Researcher: The target is 4,4'-diaponeurosporenoate glycosyltransferase from Prochlorococcus marinus: MVKSQKFSTISIIIPTLNEASHLPLLFADLNSLRSNSDLIIVDGGSTDLTISIAQIHRVNVIESLEKNRGYQLSLGASKARRDWLLFLHADSRLDPGWEKSVLKIIMNKKSKDFAWYFDFKIKNNNLEFRVLELAVALRSFFLQKPYGDQGLLIHKDLYYHSGGFSCLKIMEDLDLITRVTKTNEVKRIRENLYTDDKKWAKSNIIKRAVKNSKLRKKWRQGYNNDRLSEEYYS

The starting design is a 77-residue minibinder: MDLSGYSKEERKRIELMRIFAGMIKNLEEEFGVKFSKEQKKTILEIYLTKTADLDPDDPDFEKKAYEAAREVVEEFR

Here is the predicted structure of the unmutated complex.
């Protein structure tokens, strides 16, 4: 049976920094659109096998001069060759069939008037993660502010009309979506996007969620982005 | 990590890459070398070729992959 992959219609942009352990998994998940998509890694100076793994998968690799998440995302968008942009974190995982939902969205002409996000999931049976997933879902729905770990599918016209990613080391996702939602709504793709549970396992889930909430509050109050980035990565 | 939708060969290749990714820095330190990005690509390709016949259901799969990675780095240095 012929897959519905006619016409490459999407550029997939993945900022990377030392993601060698995650990329083989994500590339396997993305393979359903591989031959008809514009897949771009924007690397911030990896010292592990990140770049080598991307190269053996024949992925377009752009090496950023700056270790700056917003700059990496903006650079990737500027090199995108397709009308629709999909921004994903390197530690993301997707369920089979995700590509059909995305293709259905981009084929509908009205879809370009919205930014689109995946449902946040963590593959771990711990009940605390179910609570976190619900909290993220409620935040995304009611506040219209999905974060970067939920991906972002957006038409390039809306992306550039909103100014695109700023060169921020942290909160670049919140910054962009805040500008988008001044004039446009966000909608669910209705597909899961799984993030690596090992990041959450390094610390107490509640403690990490509280830290992230405090960082977002500080960012909204105008605190220096470099200091926020240092606090986030400490 | 859910790999149930992938063939046995796809799963093997993914796991071999992740094993090598997890060890390359320790091997560089052990042998006192630091490979360029291009050298790392070549080393990864040789390692994947050398490990292509390993059985992913072998209880010693990871051990054999480690030994192969070590041999490739030692020979390439």
């Amino acid at each position: 049976m012929v897959k519905s992959q006619k016409f490459s219609t999407i550029s997939i942009i993945i900022p990377t920094l030392n993601e060698a352990s995650h990329l083989p998994l994500l590339f396997a998940d993305l393979n359903s659109l591989r031959s008809n998509s514009d897949l771009i890694i924007v690397d911030g100076g990896s010292t592990d096998l990140t770049i080598s793994i991307a190269q053996i998968h024949r992925v377009n690799v752009i090496e950023s001069l700056e270790k700056n998440r917003g700059y990496q995302l903006s650079l990737g968008a500027s090199k995108a060759r397709r009308d629709w942009l999909l921004f994903l974190h390197a530690d993301s995982r997707l369920d089979p069939g995700w590509e059909k939902s995305v293709l259905k969205i981009i084929m509908n002409k009205k879809s370009k008037d919205f930014a689109w996000y995946f449902d946040f999931k963590i593959k771990n049976n711990n009940l605390e993660f179910r609570v976190l997933e619900l909290a993220v879902a409620l935040r995304s729905f009611f506040l219209q502010k999905p974060y970067g770990d939920q991906g972002l599918l957006i038409h390039k016209d809306l992306y550039y009309h909103s100014g695109g990613f700023s060169c921020l080391k942290i909160m670049e996702d919140l910054d962009l979506i805040t500008r988008v939602t001044k004039t446009n709504e966000v909608k669910r793709i209705r597909e899961n996007l799984y993030t690596d549970d090992k990041k959450w396992a390094k610390s107490n889930i509640i403690k990490r969620a509280v830290k992230n909430s405090k960082l977002r509050k500080k960012w909204r109050q105008g605190y220096n982005n470099d200091r926020l980035s240092e606090e986030y990565y400490s | 990590m859910d790999l149930s939708g992938y063939s046995k060969e796809e799963r093997k290749r993914i796991e071999l890459m992740r094993i090598f990714a997890g060890m390359i820095k320790n091997l560089e330190e052990e042998f006192g070398v630091k490979f360029s990005k291009e050298q790392k690509k070549t080393i990864l390709e040789i390692y994947l070729t050398k490990t292509a016949d390993l059985d992913p259901d072998d209880p010693d799969f990871e051990k054999k992959a480690y030994e192969a990675a070590r041999e490739v780095v030692e020979e390439f240095r």

How does it sit on the target?

Modeller: The binder's opening loop lies against target Leu25, Ala28 and Asp29. Its first helix covers target Pro24, Leu25 and Leu49, and its second runs along the target from Thr47 to Ile56. All structures and binding effects here are computed predictions, so experiments might show something different.

Researcher: Each step builds on the best design so far, the parent sequence. First come arginine in place of Asp2, which forms a salt bridge with target Lys123, and phenylalanine in place of Leu44, which rests on target Ser52, Ile53 and Ile56. Weaker or stronger?

Modeller: Much weaker, as predicted, with no reliable binding pose. Arginine may repel target Lys123, or phenylalanine may crowd the target helix, but the effects cannot be separated.

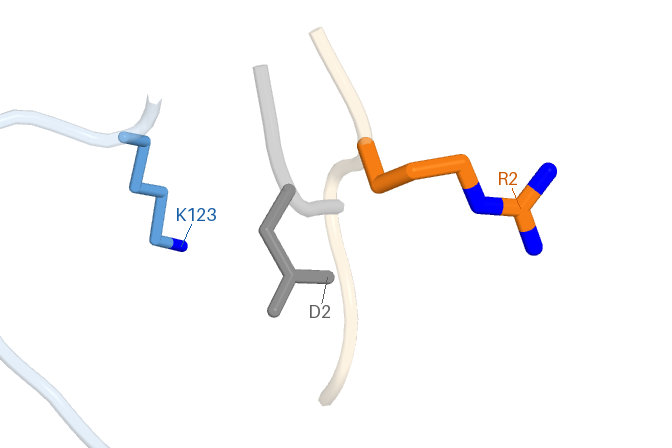
Arginine in place of Asp2 near target Lys123, with the old side chain gray, the new one orange and the target blue. These views use one predicted model apiece and draw its polar contacts as dashes; a bond that most other predictions lack is treated as absent in the text.

Researcher: Binder Arg18, in the first helix, hydrogen-bonds to the backbone of target Ser21 and lies across Ser21, Pro24 and Leu25. How does alanine in its place change affinity?

Modeller: It probably lowers it sharply, and the prediction finds no convincing placement. Alanine is likely too short to cover this largely nonpolar patch.

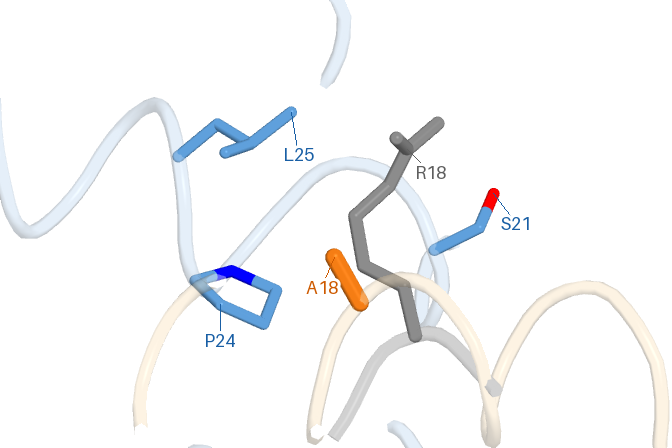
Alanine in place of Arg18, with target Ser21, Pro24 and Leu25.

Researcher: Take arginine in place of Gly5 in the opening loop, with lysine in place of Glu74 in the third helix. Neither old residue touches the target consistently. Positive, negative or null for affinity?

Modeller: Positive, by prediction, and both join the parent sequence. Binder Arg5 forms a salt bridge with target Asp29, hydrogen-bonds to the Leu94 backbone and leans on Pro96. That plausibly outweighs the like charge of nearby target Arg93, and the loss of binder Asp2's salt bridge and binder Lys37's backbone hydrogen bond. Binder Lys74 makes no lasting contact, though neither mutation is tested alone.

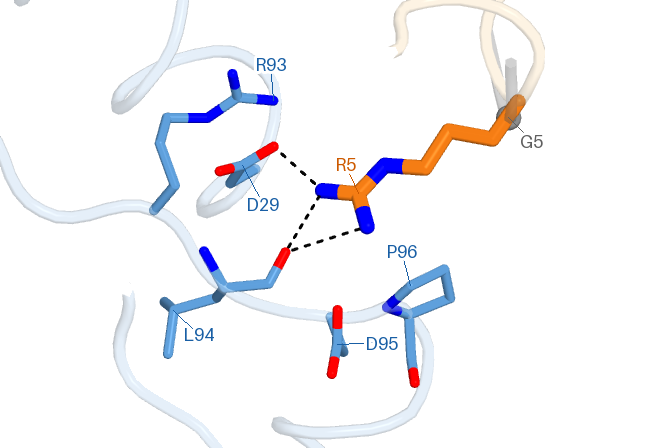
Arginine in place of Gly5, with target Asp29, Arg93, Leu94 and Pro96.

Researcher: Next is valine in place of that Arg5, plus methionine in place of Ile14, which sits in the first helix against target Pro24, Leu25 and Ala28. What is the net effect on binding?

Modeller: A large predicted loss, leaving the pose uncertain. Valine cannot pair with target Asp29, and flexible methionine may fit the patch less snugly than isoleucine. Either could be responsible.

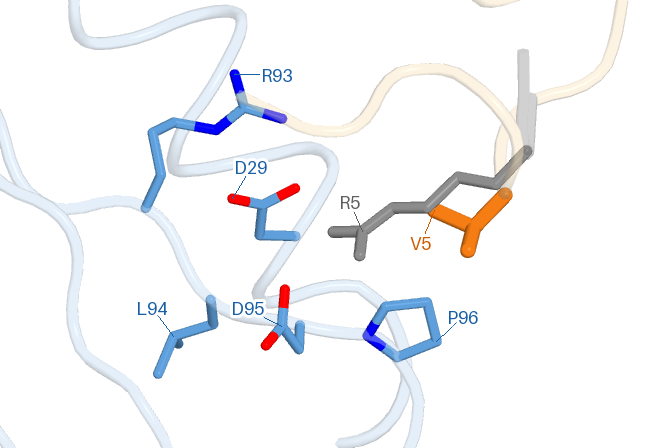
Valine in place of Arg5, overlaid on the earlier pose, with target Asp29, Arg93, Leu94 and Pro96.

Researcher: Consider lysine in place of Arg5, the partner of target Asp29, and serine in place of Asp60, a loop residue without regular target contact. Is that better, worse or the same as the parent sequence?

Modeller: Worse for predicted binding. Lysine keeps arginine's contacts, although binder Tyr6 loses its hydrogen bond to the backbone of target Ala28. The contacts explain little here, and the serine could also matter.

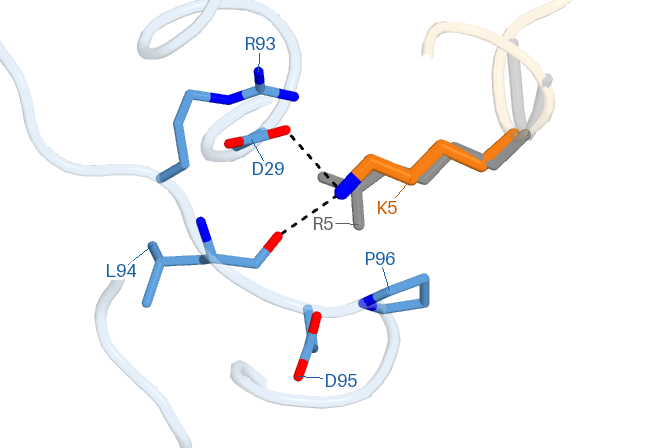
Lysine in place of Arg5, with target Asp29, Arg93, Leu94 and Pro96.

Researcher: In the binder's second helix, Lys40 hydrogen-bonds to the backbone of target Thr47 and rests on Leu49, while binder Leu48 grazes target Ile56. Weaker or stronger, with leucine in place of Lys40 and lysine in place of Leu48?

Modeller: Far weaker in the prediction, which yields no dependable complex. Leucine's side chain cannot donate that hydrogen bond, a possible cause, though the new lysine may share the blame.

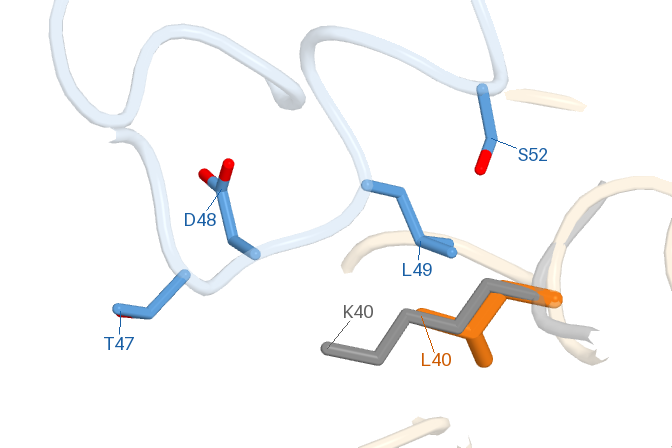
Leucine in place of Lys40, with target Thr47, Asp48, Leu49 and Ser52.

Researcher: Neighbouring binder Lys41 has a backbone hydrogen bond to target Ser52 and lies against Gln55. How does glutamine in its place change affinity?

Modeller: It is expected to lower it greatly. Glutamine still meets target Gln55, but the bond to Ser52 disappears. Lysine's length or charge may help seat the helix so that this bond can form.

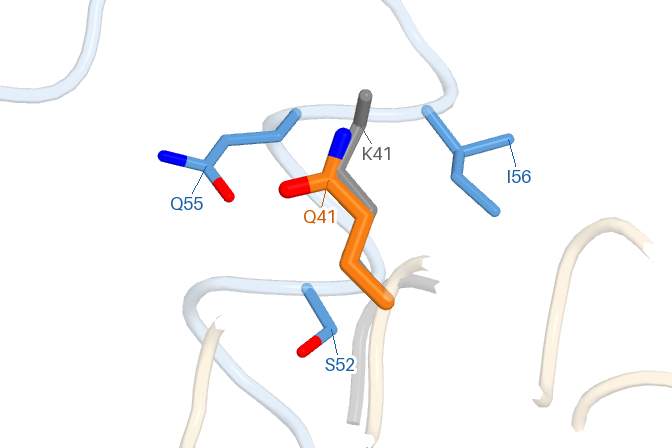
Glutamine in place of Lys41, with target Ser52, Gln55 and Ile56.

Researcher: Binder Met17, in the first helix, touches target Pro24 and His57. Rate glutamate in its place as positive, negative or null.

Modeller: Positive for predicted affinity, so it enters the parent sequence. Glutamate keeps that packing and adds a hydrogen bond to target His57, suggesting that its carbon stem covers the proline while its tip suits the polar ring. Elsewhere, binder Tyr6 trades a hydrogen bond to target Ala28 for one to Arg93, and binder Lys37 leaves target Ile51.

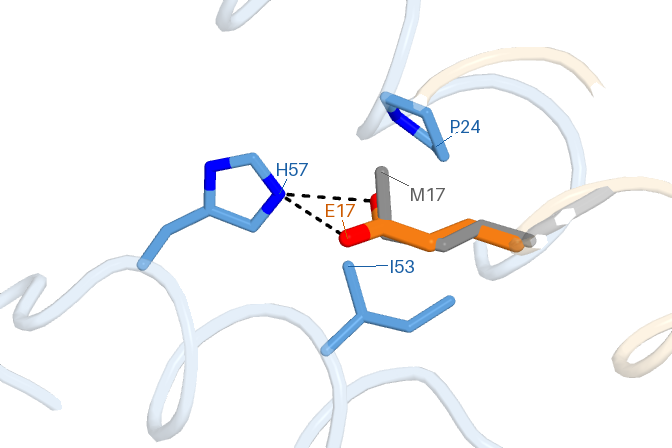
Glutamate in place of Met17, with target Pro24, Ile53 and His57.

Researcher: What is the net effect of glycine in place of Lys41, which contacts target Ser52 and Gln55, together with leucine in place of Glu45, which rests on target Ile56?

Modeller: A heavy loss in modelled binding, with no settled pose. Glycine removes the side chain that meets target Gln55 and may loosen the binder's second helix. Leucine's share is unknown.

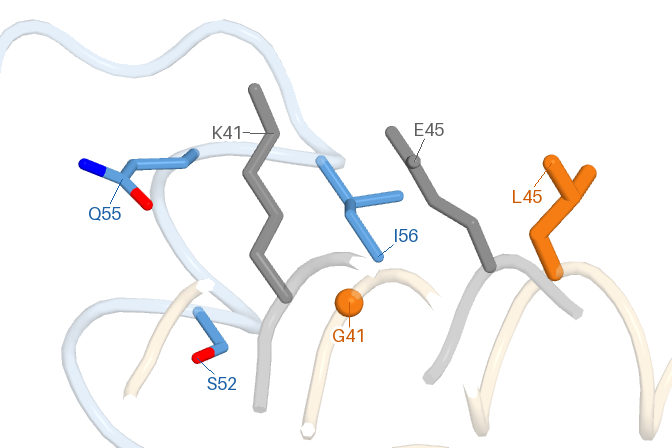
Glycine in place of Lys41 and leucine in place of Glu45, overlaid on the earlier pose, with target Ser52, Gln55 and Ile56.

Researcher: Binder Ile24, in the first helix, touches target Leu49, and binder Lys37, in the second, forms a salt bridge with target Glu63. With phenylalanine in place of Ile24 and glutamine in place of Lys37, is binding better, worse or the same?

Modeller: Better, as computed, and both are carried forward. Phenylalanine stays on target Leu49, perhaps covering it more fully. Glutamine gives up the salt bridge but hydrogen-bonds to the backbone of target Ser46 and settles against Ile51. Either mutation could supply the gain, which comes despite binder Tyr6 losing its bond to target Arg93 and binder Glu45 easing off target Ile56.

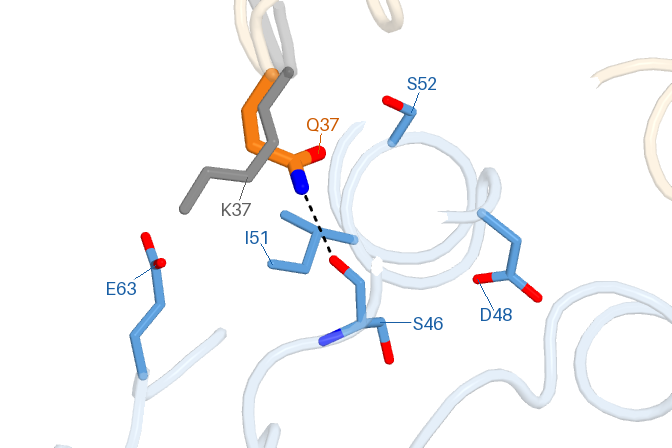
Glutamine in place of Lys37, with target Ser46, Ile51 and Glu63.

Researcher: Now isoleucine in place of that Gln37, and phenylalanine in place of Glu45, which only brushes target Ile56. Weaker or stronger?

Modeller: Predicted to be much weaker, without a trustworthy pose. Isoleucine lacks the amide that bonds to target Ser46, and the bulky ring may fit poorly beside target Ile56. This step cannot tell those apart.

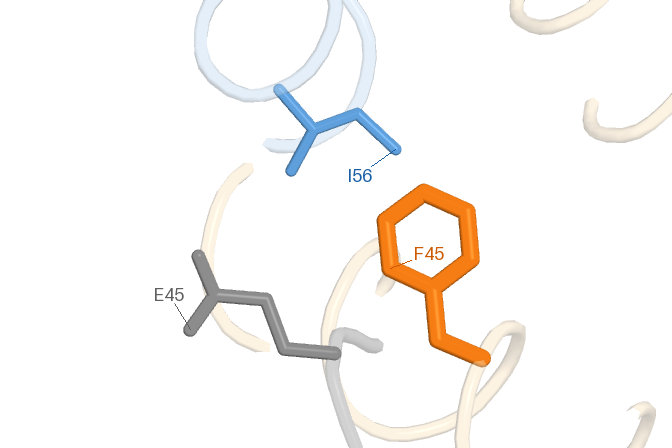
Phenylalanine in place of Glu45, overlaid on the earlier pose, with target Ile56.

Researcher: Binder Tyr6 lies on target Ala28 and hydrogen-bonds to both the backbone and side chain of Asp29. Binder Ala21 meets target Ala20. How do histidine in place of Tyr6 and glutamate in place of Ala21 change affinity?

Modeller: They probably lower it steeply, and no clear binding mode is predicted. Histidine may fall short of target Asp29, while glutamate may force bulk and charge into a tight nonpolar contact.

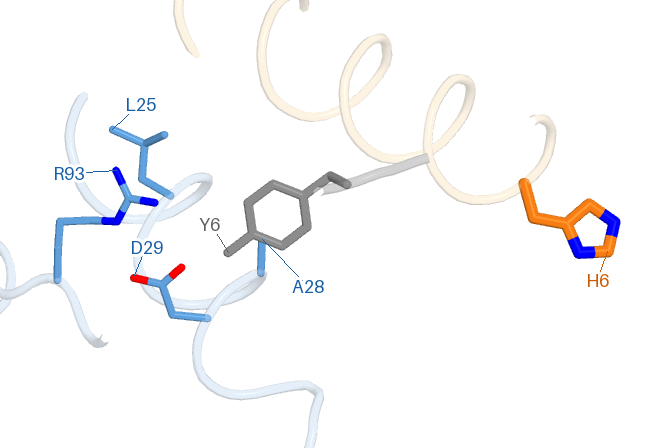
Histidine in place of Tyr6, overlaid on the earlier pose, with target Leu25, Ala28, Asp29 and Arg93.

Researcher: Rate leucine in place of Arg5 with phenylalanine in place of Tyr6, where both old residues engage target Asp29. Positive, negative or null?

Modeller: Negative for predicted affinity. Leucine still touches target Pro96 and phenylalanine target Ala28, but the polar bonds to target Asp29 and Leu94 are gone. Packing alone seems an incomplete substitute in this loop.

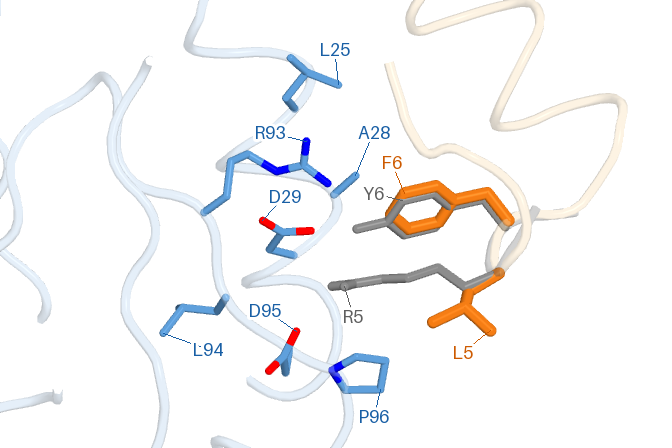
Leucine in place of Arg5 and phenylalanine in place of Tyr6, with target Ala28, Asp29, Leu94 and Pro96.

Researcher: What is the net effect of tyrosine in place of Met1, which lies on target Leu25, and serine in place of Lys25, a first-helix residue with no persistent target contact?

Modeller: Essentially none is predicted, so the parent sequence stays. Tyrosine also lies on target Leu25, and serine gains no partner. The binder's tip apparently accepts another large side chain.

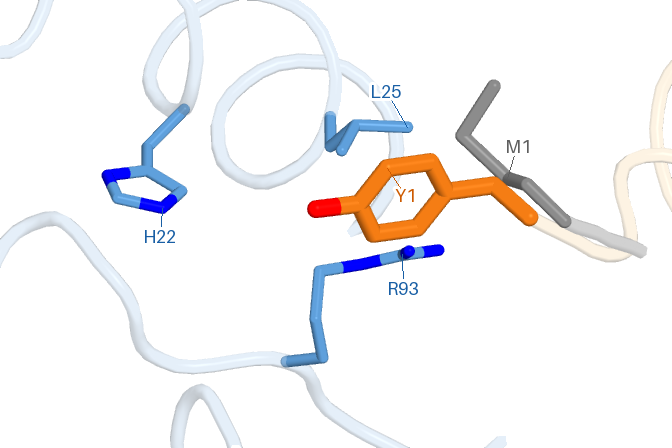
Tyrosine in place of Met1, with target His22, Leu25 and Arg93.

Researcher: Binder Leu3, in the opening loop, now only skims target Leu25. Is threonine in its place better, worse or the same?

Modeller: About the same in predicted binding, and it is not kept. Threonine's contact is just as marginal, which may explain the tolerance. Binder Asp2 regains its salt bridge with target Lys123 without evident benefit.

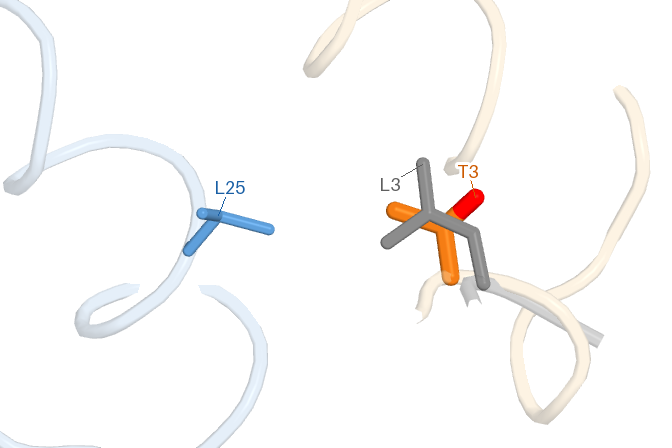
Threonine in place of Leu3, with target Leu25.

Researcher: Take isoleucine in place of Arg5, which reaches target Asp29, Leu94 and Pro96, and tyrosine in place of Phe20, which covers target Leu49. Weaker or stronger?

Modeller: Far weaker, as modelled. Isoleucine retains only target Pro96, while tyrosine remains on Leu49. Binder Glu45 returns to target Ile56, but binder Arg13 and Arg18 lose their bonds to the backbones of target Ile56 and Ser21, and binder Ile14 leaves target Pro24. The lost loop bonds or the added hydroxyl may shift the first helix.

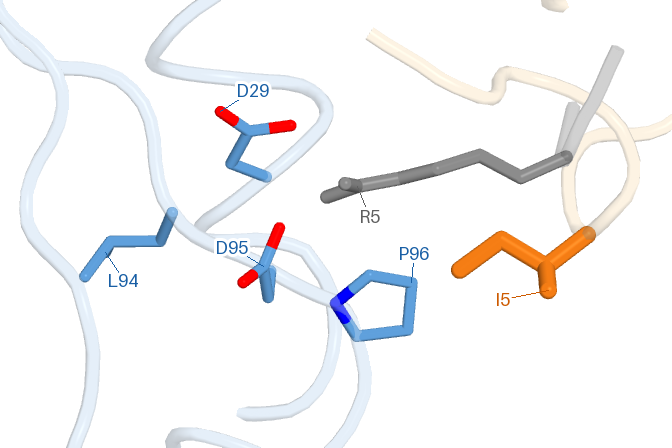
Isoleucine in place of Arg5, with target Asp29, Leu94, Asp95 and Pro96.

Researcher: Binder Ile14 nestles among target Pro24, Leu25 and Ala28. How does glutamate in its place change affinity?

Modeller: It is predicted to lower it drastically, with no credible placement. Burying a carboxylate against these nonpolar side chains would strip away its water without offering a bonding partner, unlike the setting of binder Glu17 beside target His57.

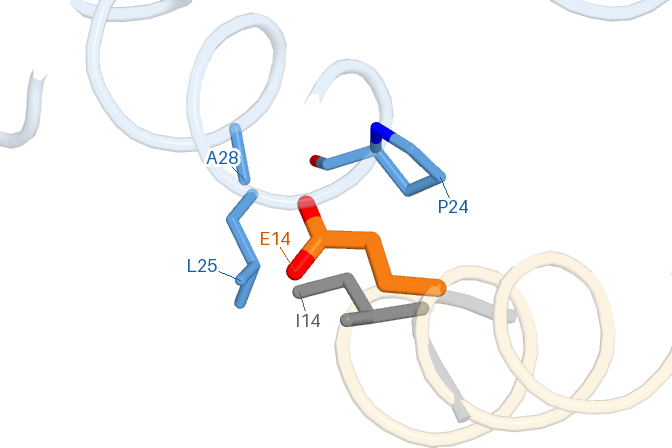
Glutamate in place of Ile14, overlaid on the earlier pose, with target Pro24, Leu25 and Ala28.

Researcher: Binder Arg18 still bonds to the backbone of target Ser21 and covers Pro24 and Leu25. Is leucine in its place positive, negative or null?

Modeller: Null, most likely, for predicted affinity, so arginine stays. Leucine lacks the hydrogen bond but fits against target Ser21, Pro24 and Leu25, while binder Ile14 slips off target Pro24. Given the large loss with alanine, this position seems to need bulk more than charge.

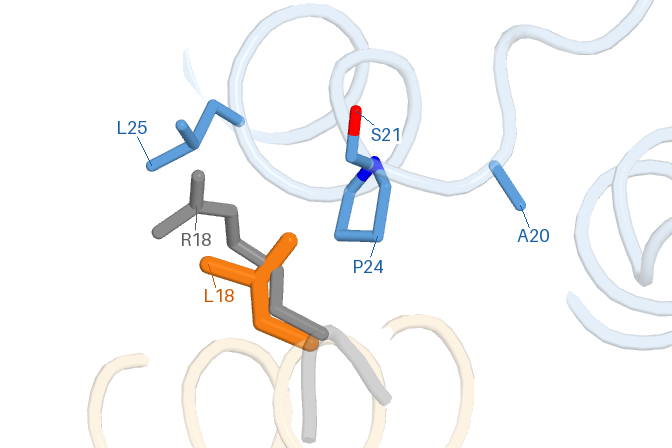
Leucine in place of Arg18, with target Ala20, Ser21, Pro24 and Leu25.

Researcher: Which design is best overall?

Modeller: The one with arginine in place of Gly5, glutamate in place of Met17, phenylalanine in place of Ile24, glutamine in place of Lys37 and lysine in place of Glu74. It is predicted to bind far better than the start, with a confidently modelled interface.

Its sequence is: MDLSRYSKEERKRIELERIFAGMFKNLEEEFGVKFSQEQKKTILEIYLTKTADLDPDDPDFEKKAYEAAREVVKEFR

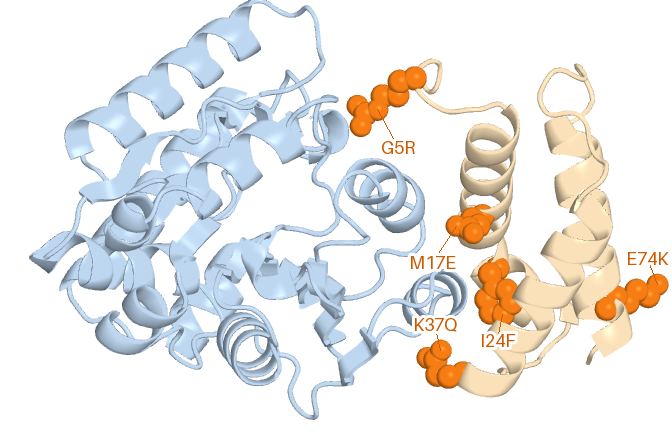
The whole final complex, with the target pale blue, the binder pale orange and the side chains that differ from the start as orange spheres.

Researcher: What does this target want from a binder?

Modeller: In the opening loop, the predictions favor binder Arg5 and Tyr6 as polar partners for target Asp29. In the first helix, they favor nonpolar Ile14 and a sizeable side chain at position 18, arginine or leucine, over target Pro24 and Leu25. Binder Glu17 suits target His57, while binder Phe20 and Phe24 cover target Leu49. In the second helix, they favor binder Gln37, Lys40 and Lys41 hydrogen-bonding to target Ser46, Thr47 and Ser52, with binder Leu44 against target Ile53 and Ile56. Binder positions 1 and 3 look more forgiving.

The clearest things to avoid in the binder are glutamate at 14, alanine at 18 and glutamine at 41. Less certainly, because those mutations come in pairs, the predictions also disfavor nonpolar replacements at 5, 37, 40 and 45, replacing Tyr6, and larger side chains at 20, 21 and 44.